# A nanobody against a GRAM domain-containing protein

The surface this nanobody covers joins a helix, a neighboring strand and nearby loops, mixing hydrophobic and charged side chains. It belongs to a GRAM domain-containing protein from a Verrucomicrobiota bacterium.

Target sequence: MALSAGTLFVTSKRLLFNGESRNTSITLTKIVDGHVYSDCIRIEKSSGKPDLFSMNAAQARFVLSLVSVLKEQ

Starting nanobody: QVQLQESGGGLVMTGGSLRLSCAVSGRTFSLAVMAWFRQAPGKEREFVSGMTLSRGRTYSADSVKDRFTISRDKTKNTVYLQMNSLKPEDTAVYYCAASEFYDRRRRYDPSAYSYWGQGTQVTVSS

Here is the predicted structure of the unmutated complex.
Amino acid sequence: MALSAGTLFVTSKRLLFNGESRNTSITLTKIVDGHVYSDCIRIEKSSGKPDLFSMNAAQARFVLSLVSVLKEQ
Amino acid sequence: QVQLQESGGGLVMTGGSLRLSCAVSGRTFSLAVMAWFRQAPGKEREFVSGMTLSRGRTYSADSVKDRFTISRDKTKNTVYLQMNSLKPEDTAVYYCAASEFYDRRRRYDPSAYSYWGQGTQVTVSS
């Protein structure tokens, strides 16, 4: 499924972000937490630096909710 | 943004039953998971039982899983903990907790939960 915030896609296994300068792919199983800010979502992973994606708070909450549902197995 | 209020605690005899309620208000549609924790005097807060709010999957600590049942009434935004066959070691302050994010690896960890109620005392006497 796709969410736009610089073109973010959420599949059953991955978060895929198509940014103007960079593309990012994160396996859902590597995501251990997420945080909503007014202008971005912060994705914490089991290893490596957190990823920040620009979007508004409503979009960020929607993305977190969707990722949580997909991670329920 | 999210407020949790526990109720239903009290004094009960060994072998008795009690049902705790957690009323949820605020931005409730963003919640992914709710859980019950408990803390006995001098001990660390420990996980009791939890549930995912999307698919309704439940999970419980081994020590309570055949005696305690978590459930919810979506129409009332309320989560319950039915406690049966109570024992003195179940005596504790019980806390309702919630998070906007679910991860199976952290489901037992209090630090994974962003919202907490003020707690309700359960005392099980001999």

All structures and binding effects here are computer predictions, not measurements. Residues are numbered sequentially along each chain, not by an antibody scheme. Every mutation is in the binder, and each variant is compared with the current lead, initially the starting nanobody.

## Y102L and R106P

Problem: What do Y102L and R106P do in CDR3?

Solution: They are predicted to impair binding. The binder's Y102 makes a backbone hydrogen bond to target S68, while R106 forms a salt bridge with target D33. Proline cannot keep that bridge and may distort the loop, but the variant has no reliable pose to confirm this.

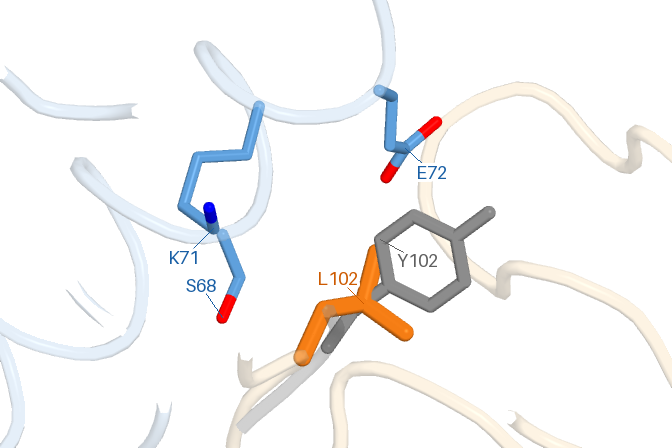
Y102L overlaid on the earlier pose, with the old side chain gray, the new one orange and target S68, K71 and E72 blue. Only one of the repeated predictions is pictured each time, with dashes for its possible hydrogen bonds; the text counts only contacts that most of the models share.

## S54A and R55H

Problem: How does CDR2 respond to S54A and R55H?

Solution: Computed binding goes down. S54 only grazes the target, whereas R55 rests against target E72 and makes a backbone hydrogen bond to it. The shorter, mostly neutral histidine may suit this acidic neighbor less, though its placement is uncertain.

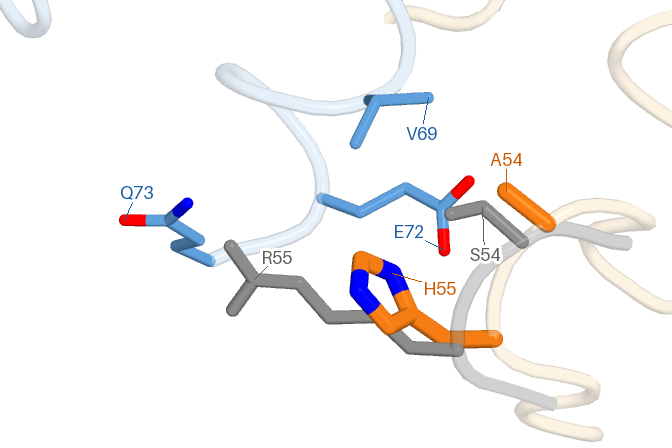
S54A and R55H beside target V69, E72 and Q73.

## R55K

Problem: What does R55K do alone?

Solution: Predicted affinity is essentially unchanged, and the current lead stays. Lysine keeps the positive charge, the packing and the backbone hydrogen bond at target E72, so arginine's guanidinium group appears dispensable.

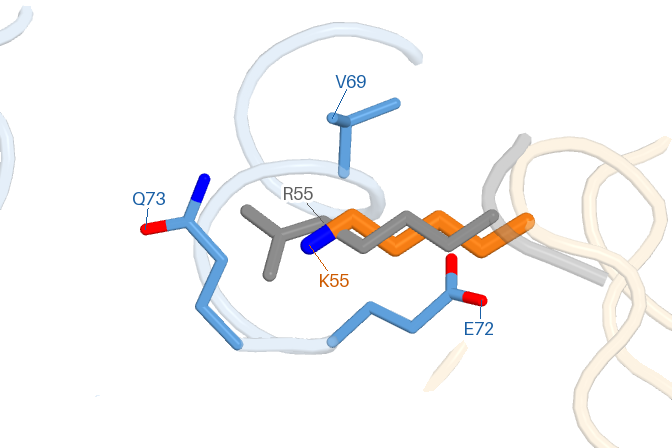
R55K beside target V69, E72 and Q73.

## S54T and Y102I

Problem: What follows from pairing S54T with Y102I?

Solution: The pair is expected to hurt. S54 skims target V69 and E72, and Y102 leans on the same glutamate. Both replacements branch near the backbone and might fit awkwardly, but no dependable pose emerges.

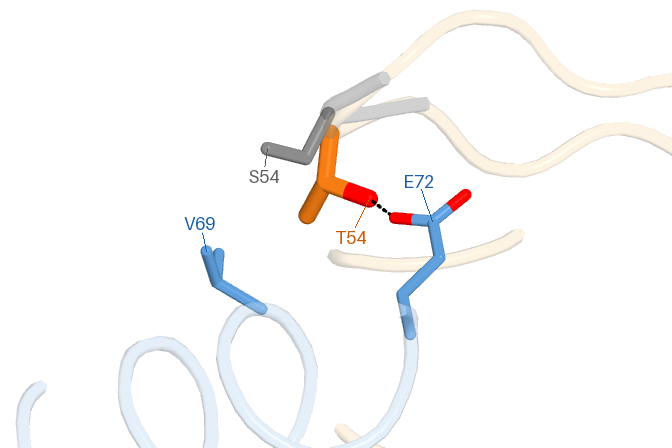
S54T near target V69 and E72.

## R27F and Y102P

Problem: How do R27F in CDR1 and Y102P in CDR3 fare?

Solution: The result is a predicted loss. R27F removes a positive charge close to target R61, while proline may disrupt Y102's backbone hydrogen bond to target S68. With the pose unresolved, their effects cannot be separated.

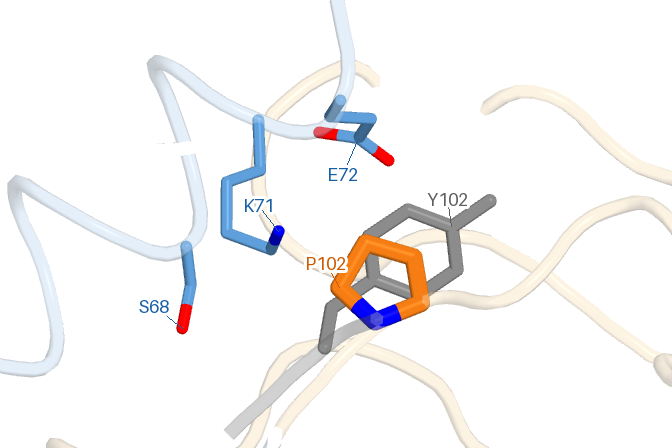
Y102P near target S68, K71 and E72.

## R55K, E100I and R105S

Problem: What happens when R55K joins E100I and R105S?

Solution: Computed binding goes up, and all three enter the current lead. K55 preserves the contacts with target E72. In CDR3, E100 hardly reaches target L64, but I100 settles against it, a sensible hydrophobic match.

R105S gives up hydrogen bonds to the backbone of target T29 and I31, yet removes a positive charge near target K71. The binder's D103 gains contact with target V32, while R106 loses its hydrogen bond to that residue's backbone. Better packing and less repulsion may both contribute.

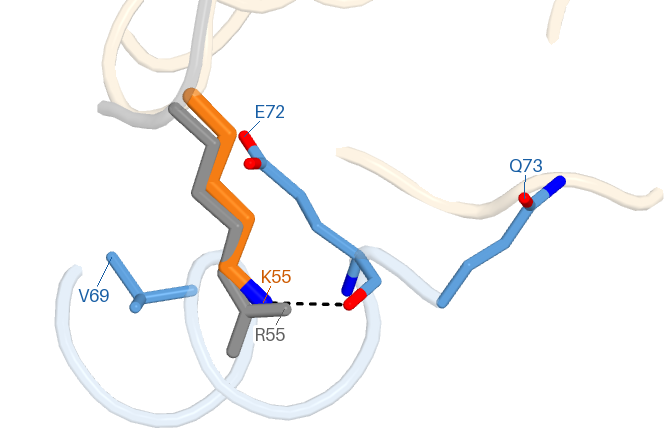
R55K with target V69, E72 and Q73.

## R57Y, F101Y and R104K

Problem: What comes of R57Y, F101Y and R104K together?

Solution: Predicted affinity is much lower, with no trustworthy pose. R57 and R104 have little contact to lose, but F101 nestles among target I31, V32, D33, L64, V67 and K71. An added hydroxyl may be costly in that largely hydrophobic patch, although this variant does not isolate it.

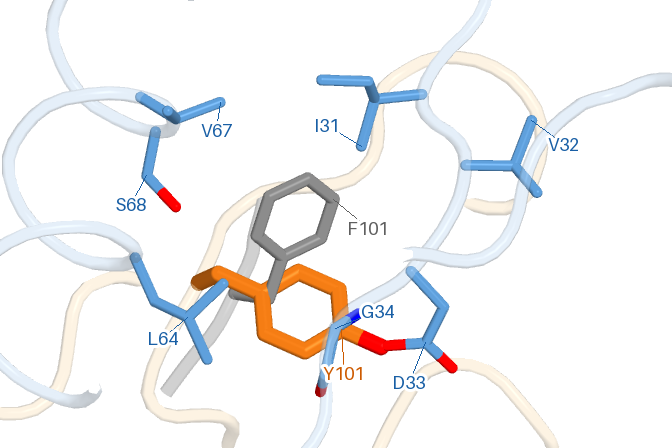
F101Y overlaid on the earlier pose, among target I31, V32, D33, L64 and V67.

## T52K, D103E and R106N

Problem: How do T52K, D103E and R106N affect the interface?

Solution: They bring a large predicted loss. T52 hydrogen-bonds to target E72, while D103 and R106 form salt bridges with target K71 and D33, respectively. Changing length or charge could upset any of these pairings, and the new arrangement is uncertain.

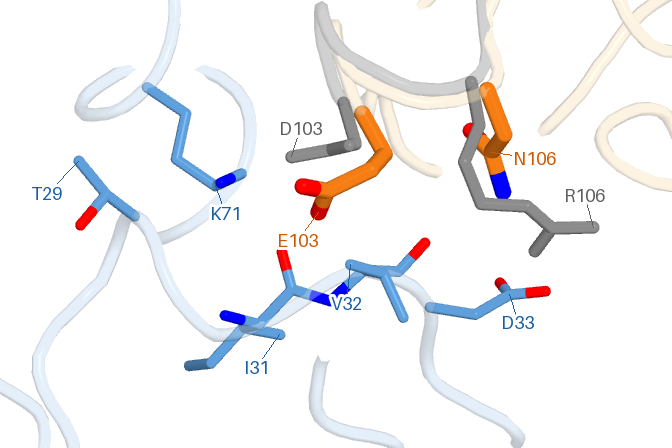
D103E and R106N overlaid on the earlier pose, near target V32, D33 and K71.

## T52I and R57L

Problem: What if CDR2 takes T52I and R57L?

Solution: Computed binding drops sharply. Isoleucine lacks the hydroxyl that T52 can offer target E72, while R57 only brushes target Q73. Losing the hydrogen bond is a plausible cause, though the complex cannot be modelled reliably.

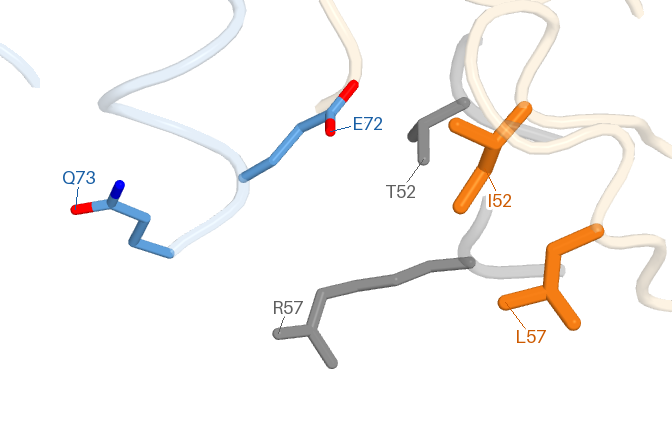
T52I and R57L beside target E72 and Q73.

## R104K and Y108R

Problem: What is the effect of R104K with Y108R?

Solution: They are predicted to improve binding, and both are carried forward. Neither CDR3 position holds a lasting contact with the target, before or after. The binder's Y102 newly meets target K71, hinting at a loop adjustment, but direct contacts do not explain the gain.

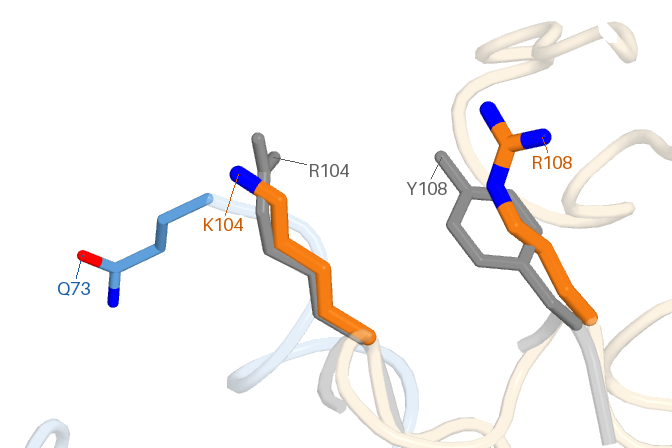
R104K and Y108R with target Q73.

## R57L

Problem: What does R57L do by itself?

Solution: Predicted affinity is higher, and L57 joins the current lead. R57, which by now hydrogen-bonds to the backbone of target E72, gives way to a leucine lying against that residue, perhaps along its nonpolar carbons. This points to T52I as the earlier liability, although the background has since changed.

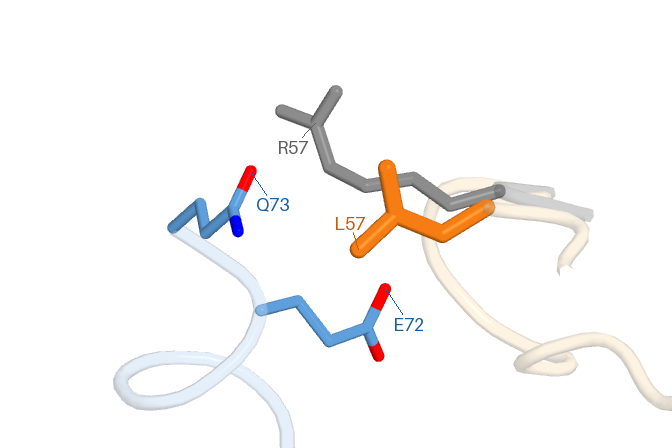
R57L beside target E72 and Q73.

## D103S

Problem: How does the design respond to D103S?

Solution: It is expected to hurt greatly. Serine still touches target V32 but loses aspartate's packing and salt bridge with target K71. As the only mutation, it offers good evidence that this charge pair matters.

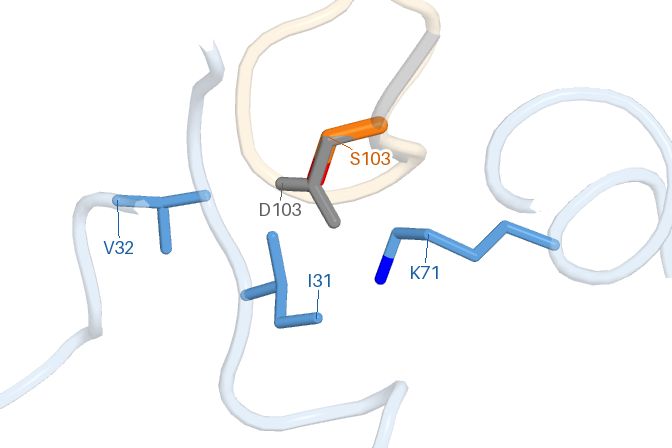
D103S near target I31, V32 and K71.

## S54R and D103R

Problem: What do two arginines, S54R and D103R, produce?

Solution: Computed binding falls steeply. Unlike serine, R54 hydrogen-bonds to target S68 and forms a salt bridge with target E72. However, R103 loses the bridge to target K71, the pose shifts, and the binder's T52 and K55 lose their hydrogen bonds to target E72. The new contacts apparently cannot repay those losses.

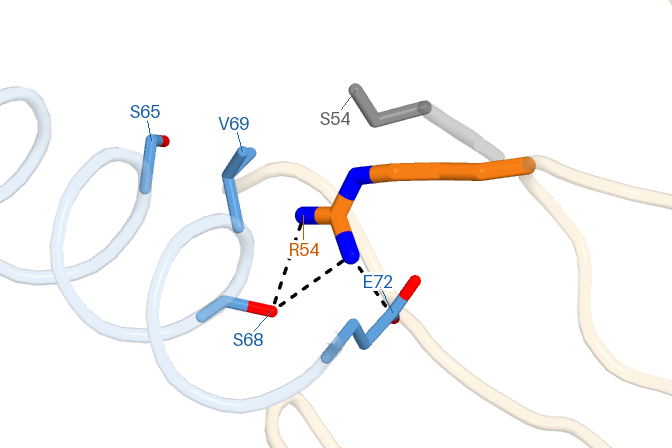
S54R among target S65, S68, V69 and E72.

## S105L

Problem: What does S105L change?

Solution: It causes a large predicted loss. S105 makes only glancing contact with target V32, and the leucine variant finds no convincing pose. Size alone is an unlikely reason, since the starting arginine fits here, so the loop may prefer a polar residue.

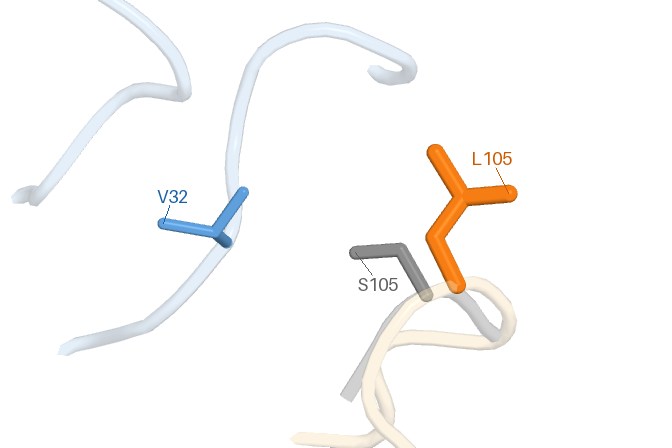
S105L beside target V32.

## S54K, L57Q and R106D

Problem: How do S54K, L57Q and R106D work out?

Solution: They are predicted to impair binding severely. S54 has little contact, but L57 lies against target E72, and R106 pairs with target D33. An aspartate facing that acid could turn attraction into repulsion, though the pose is uncertain and any of the mutations may contribute.

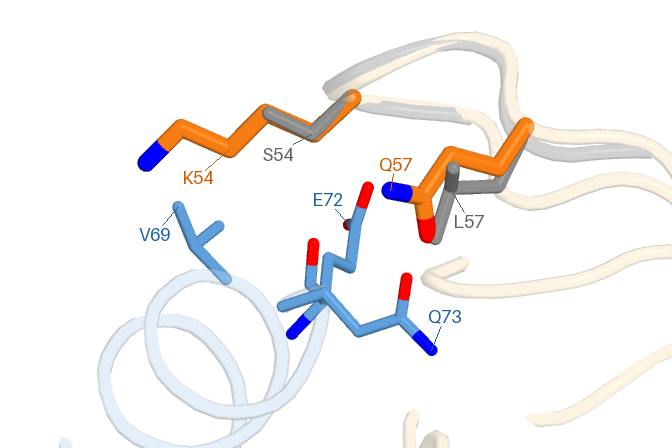
S54K and L57Q overlaid on the earlier pose, near target V69, E72 and Q73.

## I100E, F101L and K104R

Problem: What happens with I100E, F101L and K104R?

Solution: Predicted affinity is far lower. E100 loses isoleucine's close fit with target L64. L101 retains target V32, D33 and V67 but lets go of I31, L64 and K71, while binder position 104 stays out of steady contact. Thinner hydrophobic packing is the likely explanation.

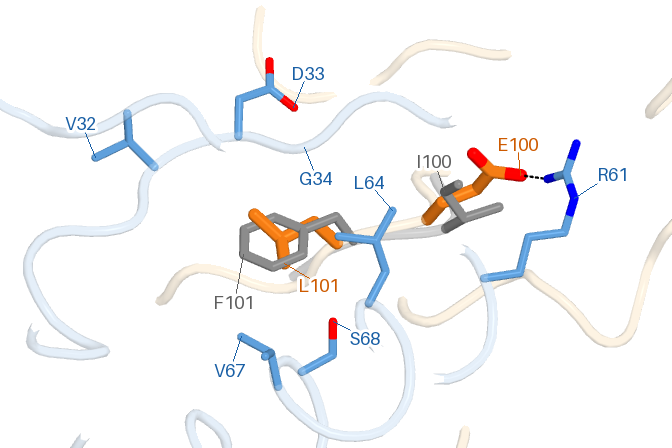
I100E and F101L among target V32, D33, L64, V67 and S68.

## K104L

Problem: What is the outcome of K104L?

Solution: Computed binding goes down markedly, and the pose becomes unreliable. K104 has no persistent target partner, so contacts do not explain this. Both lysine and arginine occur here in leads, suggesting a role for charge or polarity.

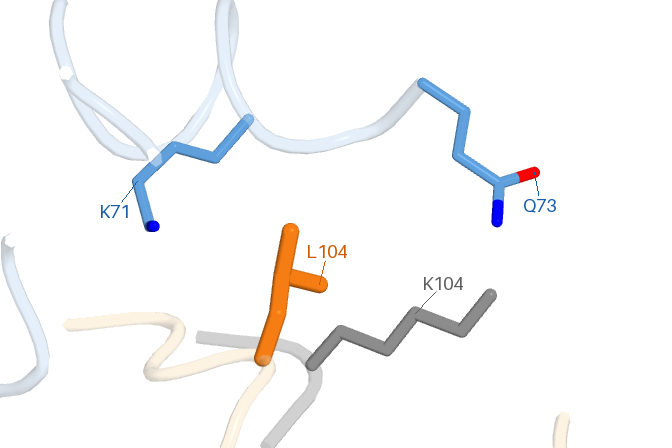
K104L overlaid on the earlier pose, with target K71 and Q73.

## S99A and Y102F

Problem: What if S99A and Y102F each remove a hydroxyl?

Solution: The predicted loss is large. Position 99 has no stable target contact either way. F102 keeps the backbone hydrogen bond to target S68 but no longer nestles against it. Near target R61, the binder's F29 loses contact and its R27 brings a like charge close. Either hydroxyl might help position CDR3.

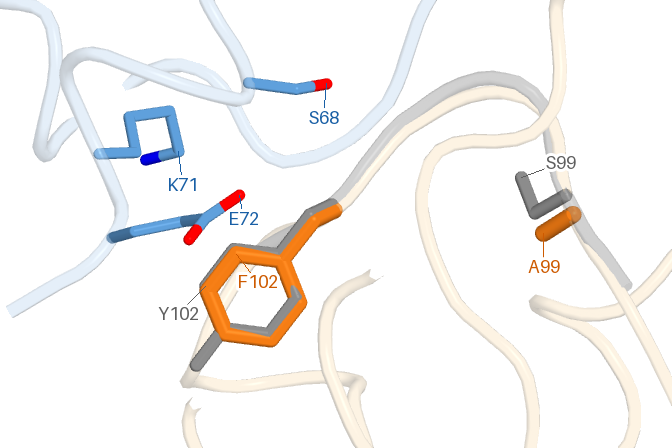
S99A and Y102F with target S68, K71 and E72.

## D103Y

Problem: How does D103Y fare?

Solution: It is expected to hurt badly. Tyrosine is neutral and cannot replace the salt bridge to target K71. No reliable pose emerges, but the result agrees with D103S.

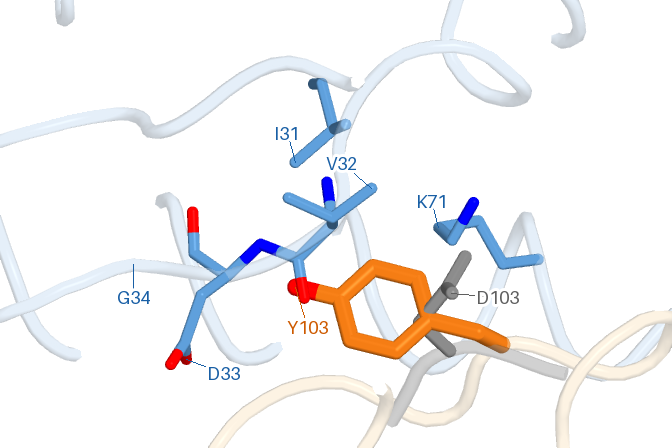
D103Y near target I31, V32, D33 and K71.

## R55K, R57L, E100I, R104K, R105S and Y108R together

The best design carries these six mutations. Its predicted binding is far better than the starting nanobody's, and its interface is modelled with confidence.

Final sequence: QVQLQESGGGLVMTGGSLRLSCAVSGRTFSLAVMAWFRQAPGKEREFVSGMTLSKGLTYSADSVKDRFTISRDKTKNTVYLQMNSLKPEDTAVYYCAASIFYDKSRRRDPSAYSYWGQGTQVTVSS

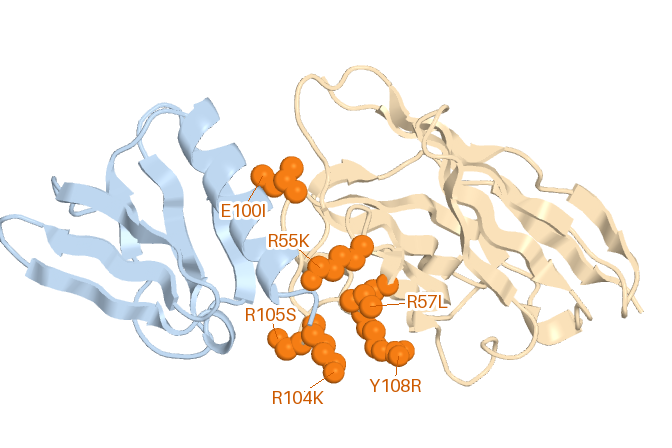
The final complex, with the target pale blue, the binder pale orange and side chains that differ from the start as orange spheres.

## What this target wants

The predictions favor a hydrophobic center in CDR3, with I100 against target L64 and F101 spanning the target's strand and helix. Around it, they favor tyrosine at 102 beside target S68, aspartate at 103 for target K71, and arginine at 106 for target D33. Support for D103 is the most direct, since the others change only in combinations. In CDR2, the preferred setting for target E72 is a hydroxyl at 52, lysine or arginine at 55, and leucine at 57.

The predictions argue against removing the charge at 103 or placing leucine at 104 or 105, even though those two positions scarcely meet the target. More tentatively, they discourage altering the rings at 101 and 102, or adding contacts at the expense of existing salt bridges.